User: What chemical problem does a nanobody face on LptC, the periplasmic protein of the LPS export ABC transporter from Chlorobiales?

Advisor: The site is mostly beta strand, with greasy side chains interspersed among threonines, serines and charged residues. A binder has to cover the nonpolar surface while satisfying any polar groups it buries. Every structure and outcome discussed here is computed, not measured.

User: These are the sequences, each numbered sequentially, with no antibody numbering scheme.

Target: MKKTPFALLLLVFSTTFFACSSKDSRPKIQTTYIGDNAPVQETWNAEVTFSDSGRVKAILHIKHSAQYRRRNLDEREIDGGFRVDFYNRQGEFTTVLTAERAKIHPSNDMEAFENVVITSNDSTIVRTDYMKWSHNEQKISSNKFVTITKPNEVLRGYGFESDQNMKHYRIFRASGETTIEDDTK

Starting nanobody: QVQLQESGGGLVQAGGSLRLSCAASGSTLRLNVMGWYRQAPGKEREFVAGILILGKTNYADSVKGRFTISRDNDTVYLQMNSLKPEDTAVYYCAAALAVEDWGRFEPDYWGQGTQVTVSS

Backbone model:
């Protein structure tokens, strides 16, 4: 029913497509969404700043995200890798979270999947396959296997909870080993 | 999906300096560590230096005090001073998504390598 005229509308589109991102944005691209499983919006190479009272709390760097409307729920899915830079109340860059995929729920809770790595400015490194960020609690947690690596210590456990700046964390069912570093220069 | 491109290798006399650069492109957001390895003829590839995404560095004992690694987003540099003939090798840029052990990484991505030759 609707295809042929769309090719003629590419004439209008072609000017903006090749003319650099000057003016003819197509945020109203609806006909490229075929059926209920198509995203209603896609974003590539995005950066999103989260602030509280004028202070930057986090900066999210995304390769690709898509918004979906499914069964009355709006969900945003992230794939192709992403990074979250976390800042403390003094504005210091304290923690990085990276992973392959994520979901952002209507509640603003976030779940990260596949090769989740958290690196803190005190050289603590957390690895797991899953991490949840609770928006209301401002905490991160996992119910999966977690490895925590510090300069002289490796801890492993099943379960993890922390504040988002990694100042206070717990690991459950933990085991580990400690290496004494010789600091004789 | 990630490509690493080295530059800055060459021939230099002992005691001299070189600066290597490596630019990462593609899906770079998850590169939690970048660094350098090297391989001399007939020897195993060995770790030289690494830098975590938040700036912490680690060096092989053989280069401490002579080499300095630095990182600016997706570009990593290796400043090599007081070069010795034993530093002659192909230098490889390397990057990884995760770190398994402190001060060490298992690279997920490698560059093509750049030759450094230090003559006496």
């Amino acid at each position: 029913m609707k295809k042929t005229p769309f090719a003629l509308l590419l004439l209008v589109f072609s000017t903006t497509f090749f003319a650099c991102s000057s003016k003819d944005s197509r945020p109203k691209i609806q006909t490229t969404y075929i059926g209920d499983n198509a995203p209603v919006q896609e974003t590539w190479n995005a950066e999103v700043t989260f602030s509280d009272s004028g202070r930057v709390k986090a900066i999210l760097h995304i390769k690709h995200s898509a918004q979906y409307r499914r069964r009355n729920l709006d969900e945003r899915e992230i794939d192709g890798g992403f990074r979250v830079d976390f800042y403390n109340r003094q504005g210091e860059f304290t923690t990085v979270l990276t992973a392959e995929r994520a979901k952002i729920h209507p509640s603003n809770d976030m779940e990260a999947f596949e090769n989740v790595v958290i690196t803190s400015n005190d050289s603590t490194i957390v690895r797991t396959d899953y991490m949840k960020w609770s928006h209301n609690e401002q905490k991160i947690s996992s119910n999966k296997f977690v490895t925590i690596t510090k300069p002289n210590e490796v801890l492993r456990g099943y379960g993890f909870e922390s504040d988002q700046n990694m100042k206070h964390y717990r690991i459950f069912r933990a085991s580990g080993e400690t290496t004494i570093e010789d600091d004789t220069k | 999906q990630v490509q690493l491109q080295e530059s800055g290798g060459g021939l230099v006399q002992a005691g001299g300096s070189l600066r290597l650069s490596c630019a990462a492109s593609g899906s770079t957001l998850r590169l939690n560590v970048m660094g350098w390895y090297r391989q001399a003829p007939g020897k195993e590839r060995e770790f030289v230096a690494g830098i975590l995404i938040l700036g912490k560095t680690n060096y092989a004992d053989s280069v401490k005090g002579r080499f300095t690694i630095s990182r600016d987003n997706d570009t990593v540099y290796l400043q090599m001073n007081s070069l010795k003939p034993e530093d002659t090798a192909v230098y490889y840029c390397a990057a990884a998504l995760a770190v398994e052990d402190w001060g060490r990484f298992e690279p997920d991505y490698w560059g093509q390598g750049t030759q450094v030759t230090v003559s006496s």

For the opening round, say whether R30K with D101S hurts or helps binding.

Advisor: The pair is predicted to hurt badly. In the starting design, CDR1 Arg30 lies against the target's Gly81, Thr98 and Ala99 and forms a salt bridge with target Glu100, while CDR3 Asp101 only grazes target Thr149. The variant has no reliable pose. Lysine keeps the charge but lacks arginine's broad guanidinium group, which may matter, though either mutation could be responsible.

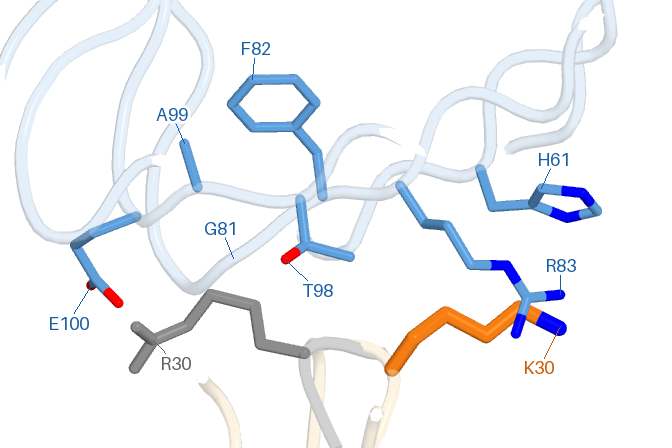
R30K overlaid on the earlier pose near target Thr98 and Glu100, with the old side chain gray, the new one orange and target residues blue. In every panel, a dashed line is a polar contact in that particular model; a bond that most other predictions lack is treated as absent in the text.

User: What would you expect from L29Y?

Advisor: Expect much weaker binding. CDR1 Leu29 rests on the target's His61, Ile62 and Lys63, and with tyrosine the model cannot place the binder convincingly. A large, rigid ring probably fits this spot less well than leucine.

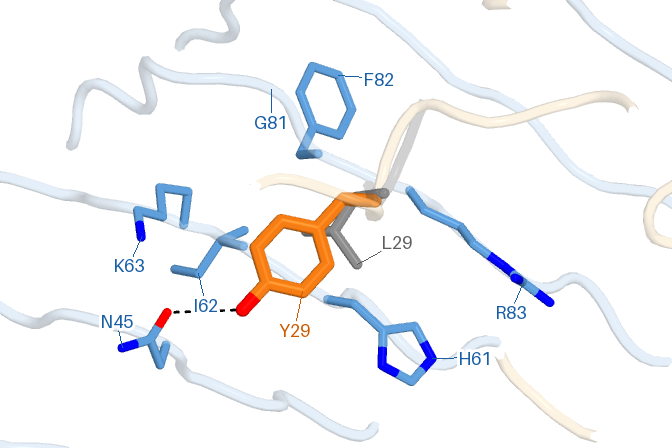
L29Y beside target His61, Ile62 and Lys63.

User: Is the I53P variant worse than the current lead?

Advisor: No, it is predicted to be about equivalent, so the lead stays. CDR2 Ile53 packs against target Arg83, Val96 and Thr119. Proline only brushes those residues and target Phe93, and the binder's Arg71 comes near the like-charged Arg83. Tight packing at position 53 seems dispensable.

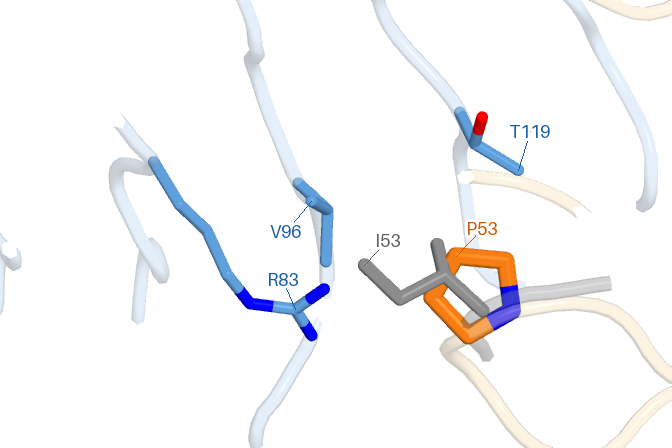
I53P with target Arg83, Val96 and Thr119.

User: Would E100D with W102Q hurt how this binder sticks?

Advisor: Yes, it's predicted to hurt severely. In CDR3, the binder's own Glu100 pairs with target Arg127, and Trp102 covers target Ser123, Ile125 and Pro151. No dependable pose remains. Aspartate shortens the acid's reach and glutamine gives up a broad aromatic face, but their effects cannot be separated.

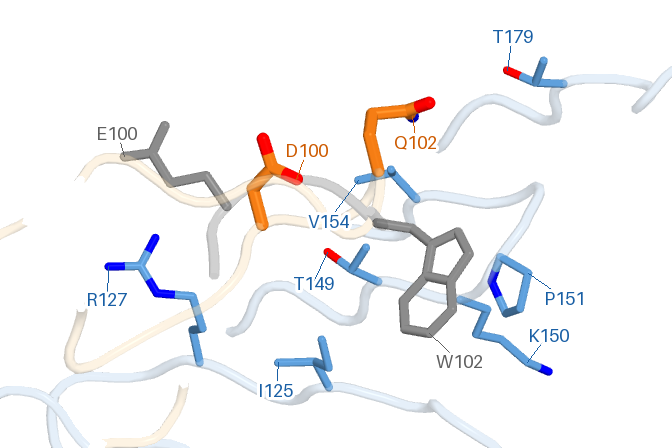
E100D and W102Q laid onto the earlier pose, near target Ile125, Arg127 and Pro151.

User: Does L54K hurt or help?

Advisor: It hurts greatly in the prediction. CDR2 Leu54 nestles among target Phe93, Thr95, Val96, Thr119 and Ser120, and the lysine variant finds no settled position. The likely cost is putting a charge on an uncharged patch with no acid to pair with.

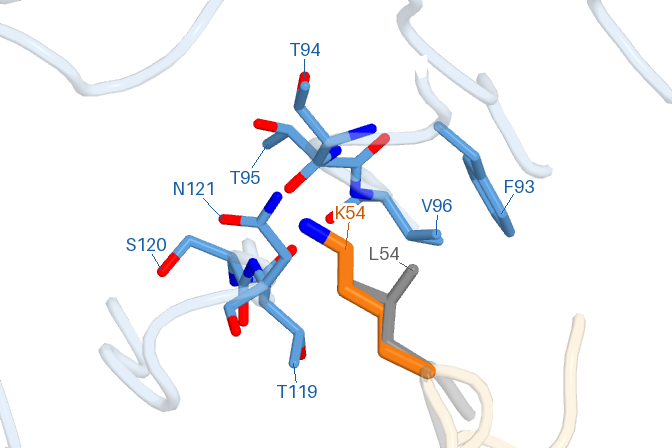
L54K laid onto the earlier pose, among target Phe93, Val96 and Thr119.

User: What should I expect from N32M with W102Y?

Advisor: Far weaker binding, most likely. CDR1 Asn32 hydrogen-bonds to target Thr98 and touches Val117. Methionine cannot bond in the same way, and tyrosine offers target Ile125 and Pro151 a smaller ring than Trp102. Either could explain why the pose becomes uncertain.

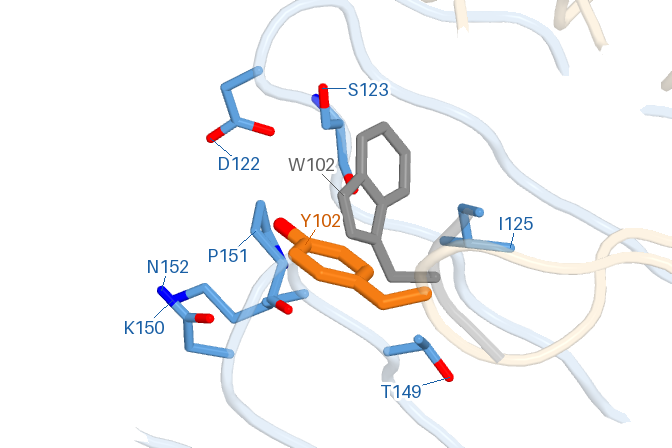
W102Y superimposed on the earlier pose, by target Ser123, Ile125 and Pro151.

User: Is R30S with L54Y worse than the current lead?

Advisor: Yes, it is predicted to be far worse, with no trustworthy pose. Serine cannot replace Arg30's salt bridge to target Glu100, and tyrosine brings bulk and a hydroxyl to Leu54's patch around target Val96. This round cannot apportion the damage.

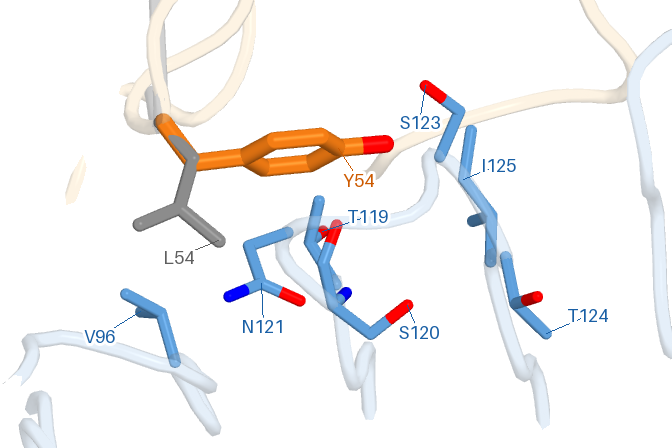
L54Y superimposed on the earlier pose, near target Val96, Thr119 and Ser120.

User: Would L54K with D101N hurt?

Advisor: Yes, expected binding falls sharply, and the binder again lacks a clear placement. L54K does this alone, so little can be learned about neutralizing Asp101, which scarcely reaches target Thr149.

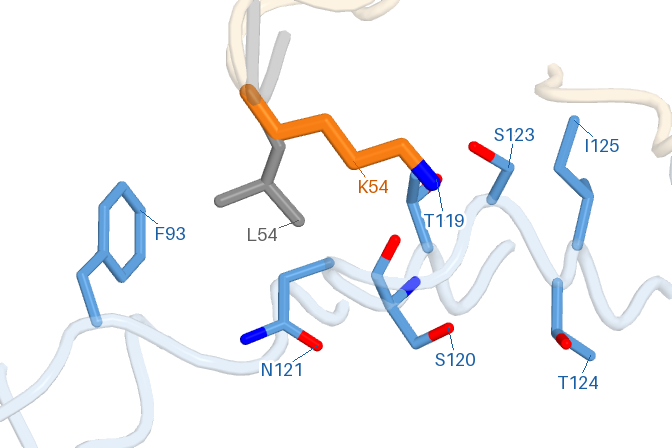
L54K overlaid on the earlier pose, beside target Phe93, Thr119 and Ser120.

User: Say whether I53W hurts or helps.

Advisor: It hurts heavily, by the model's account. Ile53's contacts with target Arg83, Val96 and Thr119 give way to an unresolved pose. Since the smaller proline is tolerated, tryptophan is probably too large for the space.

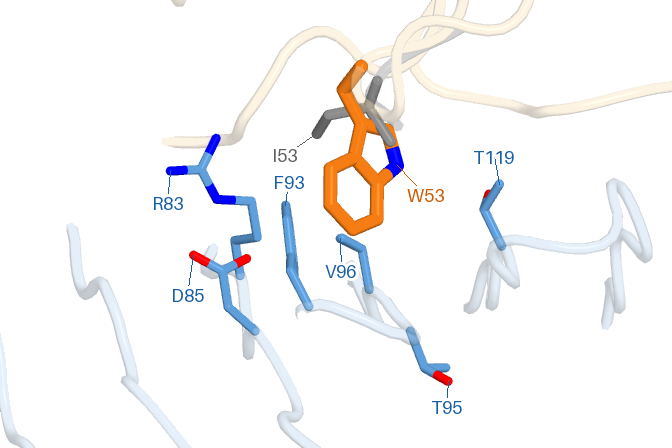
I53W with target Arg83, Phe93 and Val96.

User: What would you expect if N32H were applied?

Advisor: Expect stronger binding, probably. Histidine keeps Asn32's hydrogen bond to target Thr98 and its contact with Val117, then adds a bond to Thr119 and packing on Val96. The ring appears to bridge hydroxyls on neighboring strands. The binder's Arg30 also gains a hydrogen bond to the backbone of target Asn115, and its Ala98 meets target Val117. This variant becomes the current lead.

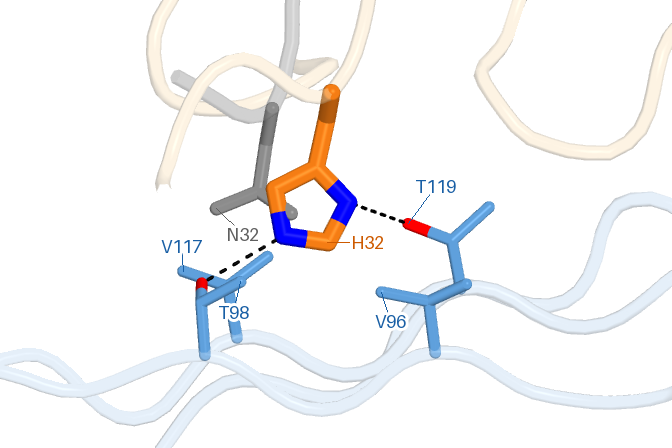
N32H among target Val96, Thr98, Val117 and Thr119.

User: On that background, is L29Y worse than the current lead?

Advisor: Yes, it is computed to be worse, though a pose survives this time. Tyrosine keeps Leu29's contact with target Lys63 but trades His61 for Arg83. The binder's Arg30 loses target Ala99 and its bond to Asn115, suggesting that the ring displaces its neighbor.

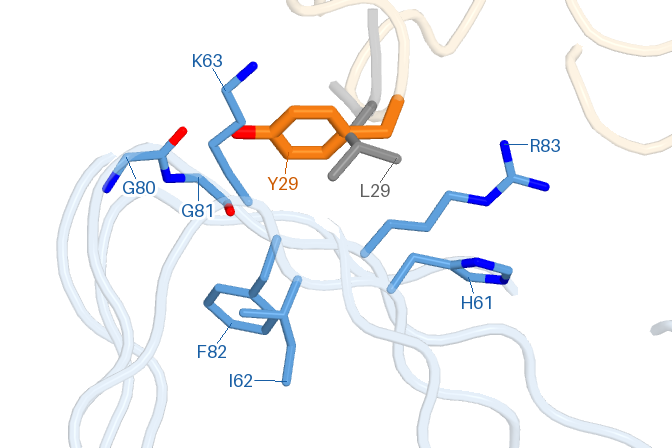
L29Y near target His61, Lys63 and Arg83.

User: Would L29Y together with H32Q hurt?

Advisor: Yes, it's predicted to hurt a great deal. Neither Leu29's packing on target His61 and Lys63 nor His32's bonds to target Thr98 and Thr119 has a clear replacement, as the pose is unreliable. The drop exceeds that of L29Y alone, so glutamine seems to add to the cost.

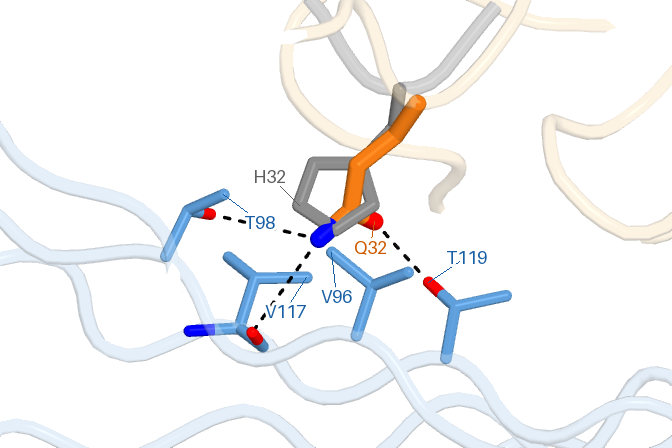
H32Q with target Val96, Thr98, Val117 and Thr119.

User: Does R30Y hurt or help?

Advisor: It is modelled to hurt badly, leaving no credible pose. Tyrosine has no positive charge for target Glu100 and may also miss Arg30's bond to the Asn115 backbone. As a lone mutation, this is the clearest sign that the arginine matters.

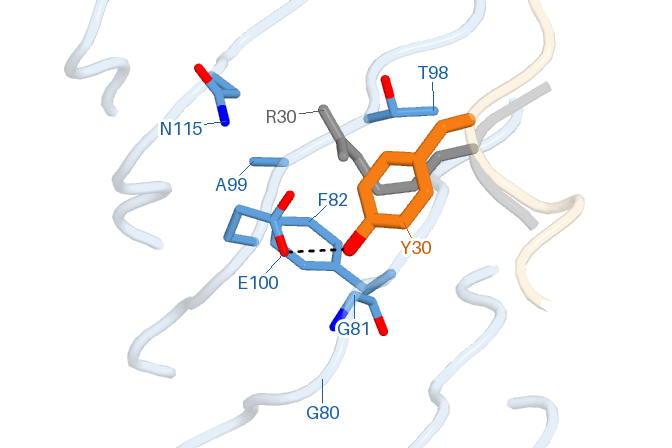
R30Y beside target Thr98, Glu100 and Asn115.

User: What do you expect from E100T with R104N?

Advisor: Expect stronger binding, and the pair joins the current lead. The binder's Glu100 gives up its salt bridge to target Arg127, and threonine only skims Arg127 and Thr149. CDR3 position 104 has no lasting target contact as arginine or asparagine. The contacts don't explain the gain, and neither mutation can be credited alone.

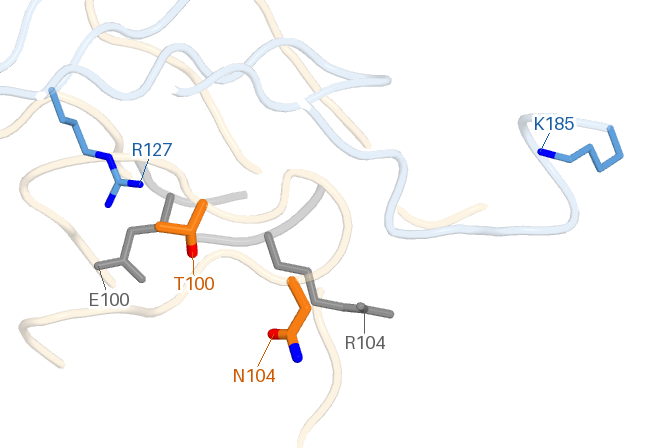
E100T and R104N with target Arg127 and Lys185.

User: Is H32N with A98M worse than the current lead?

Advisor: Yes, far worse in the prediction, with no stable placement. Restoring asparagine presumably forfeits His32's bond to target Thr119, while methionine may crowd the spot where CDR3 Ala98 meets target Val117. Asparagine supports a pose in the starting design, which casts suspicion on methionine without isolating it.

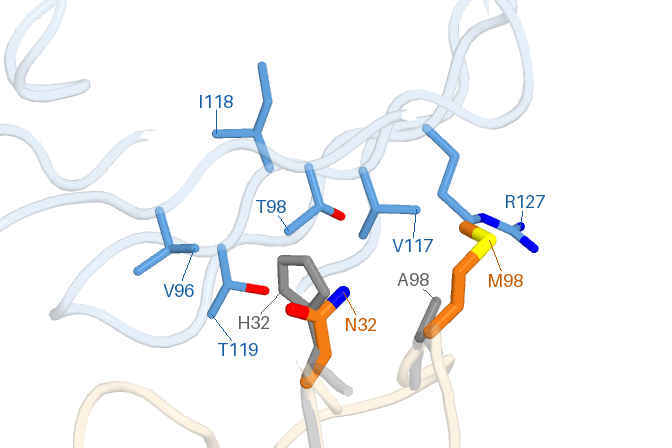
H32N and A98M laid onto the earlier pose, near target Val117, Thr119 and Arg127.

User: Would H32Q by itself hurt?

Advisor: Yes, it's predicted to hurt substantially. Glutamine keeps the bonds to target Thr98 and Thr119 and adds one to the Val117 backbone, but loses histidine's packing on Val96 and Ile118. The binder's Leu52 and Ile53 slip off target Ser123 and Thr119, respectively, while its Leu29 gains target Ile62 and its Trp102 gains Ile125. Lost packing may contribute, but the contacts hardly account for so large a drop.

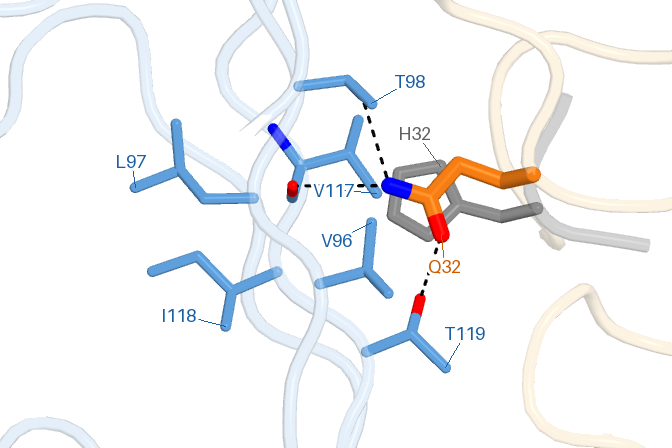
H32Q against target Thr98, Val117, Ile118 and Thr119.

User: Say whether H32Q with V99P hurts or helps.

Advisor: It is predicted to help, and this becomes the current lead. Gln32 now bonds to the backbones of target Val96 and Val117 as well as to Thr98 and Thr119. In CDR3, Pro99 keeps valine's contact with target Ile125 and adds Thr119. The binder's Leu29 gains target Ile62, Lys63 and Gly81, although Arg30 leaves target Thr98 and the same CDR2 contacts are lost as with H32Q alone.

Proline thus turns an unfavorable glutamine variant into a favorable one, perhaps by stiffening CDR3 in a shape that suits it. Its effect alongside histidine is unknown.

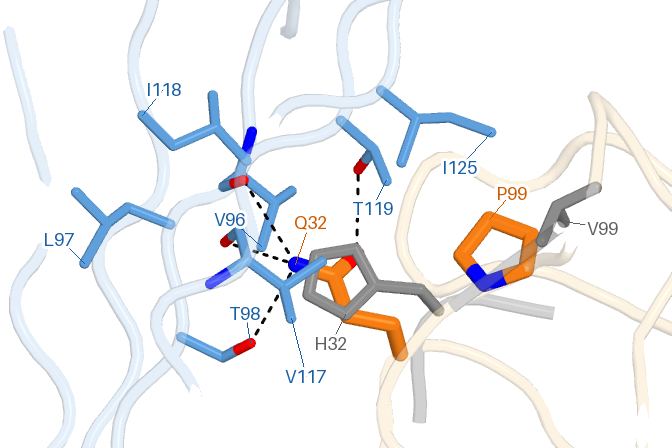
H32Q and V99P with target Val96, Thr98, Val117, Thr119 and Ile125.

User: What would you expect from I53L with L54A?

Advisor: Expect weaker binding, likely. Leucine at 53 holds target Arg83 and Val96 but drops Phe93. Alanine at 54 retains only target Thr119 and Ser120, abandoning Phe93 through Val96. The binder's Trp102 gains target Pro151, while its Leu29 loses Gly81. The uncovered patch is a plausible cause, though the mutations are not separated.

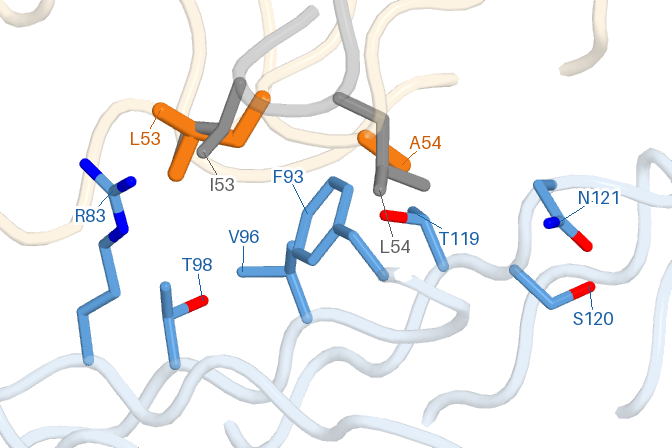
I53L and L54A near target Arg83, Phe93, Val96 and Thr119.

User: Which design comes out best overall?

Advisor: The one carrying N32Q, V99P, E100T and R104N relative to the start. It is predicted to bind far better, and its modelled interface is confident.

Final sequence: QVQLQESGGGLVQAGGSLRLSCAASGSTLRLQVMGWYRQAPGKEREFVAGILILGKTNYADSVKGRFTISRDNDTVYLQMNSLKPEDTAVYYCAAALAPTDWGNFEPDYWGQGTQVTVSS

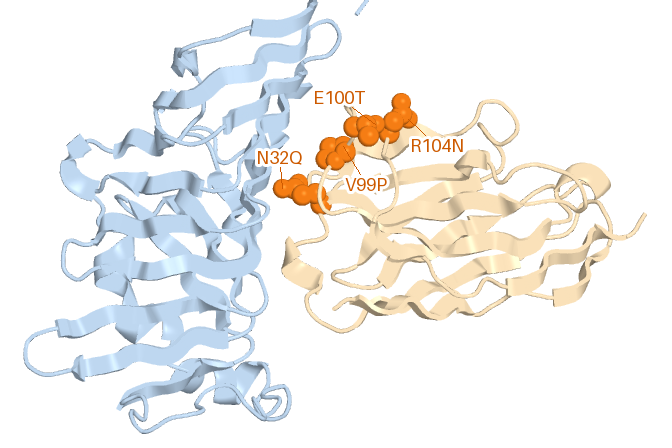
The whole final complex, with the target pale blue, the binder pale orange and side chains that differ from the start as orange spheres.

User: So what does this target want from a binder?

Advisor: The predictions favor a polar center flanked by aliphatic packing. Binder position 32 should hydrogen-bond to both target Thr98 and Thr119. Histidine does this, and glutamine does better when accompanied by Pro99, which sits on target Thr119 and Ile125.

In CDR1, they favor leucine at 29 against target His61 through Lys63, and arginine at 30 for the salt bridge to target Glu100. In CDR2, they favor leucine at 54 on the patch around target Phe93 and Val96, with a modestly sized nonpolar residue at 53. The binder's Ala98 and Trp102 are reasonable to keep, although they change only in paired mutations. A salt bridge to target Arg127 appears unnecessary, at least with Asn104 in the binder.

The predictions argue against tyrosine at binder positions 29 or 30, tryptophan at 53, lysine at 54, and glutamine at 32 without the proline at 99.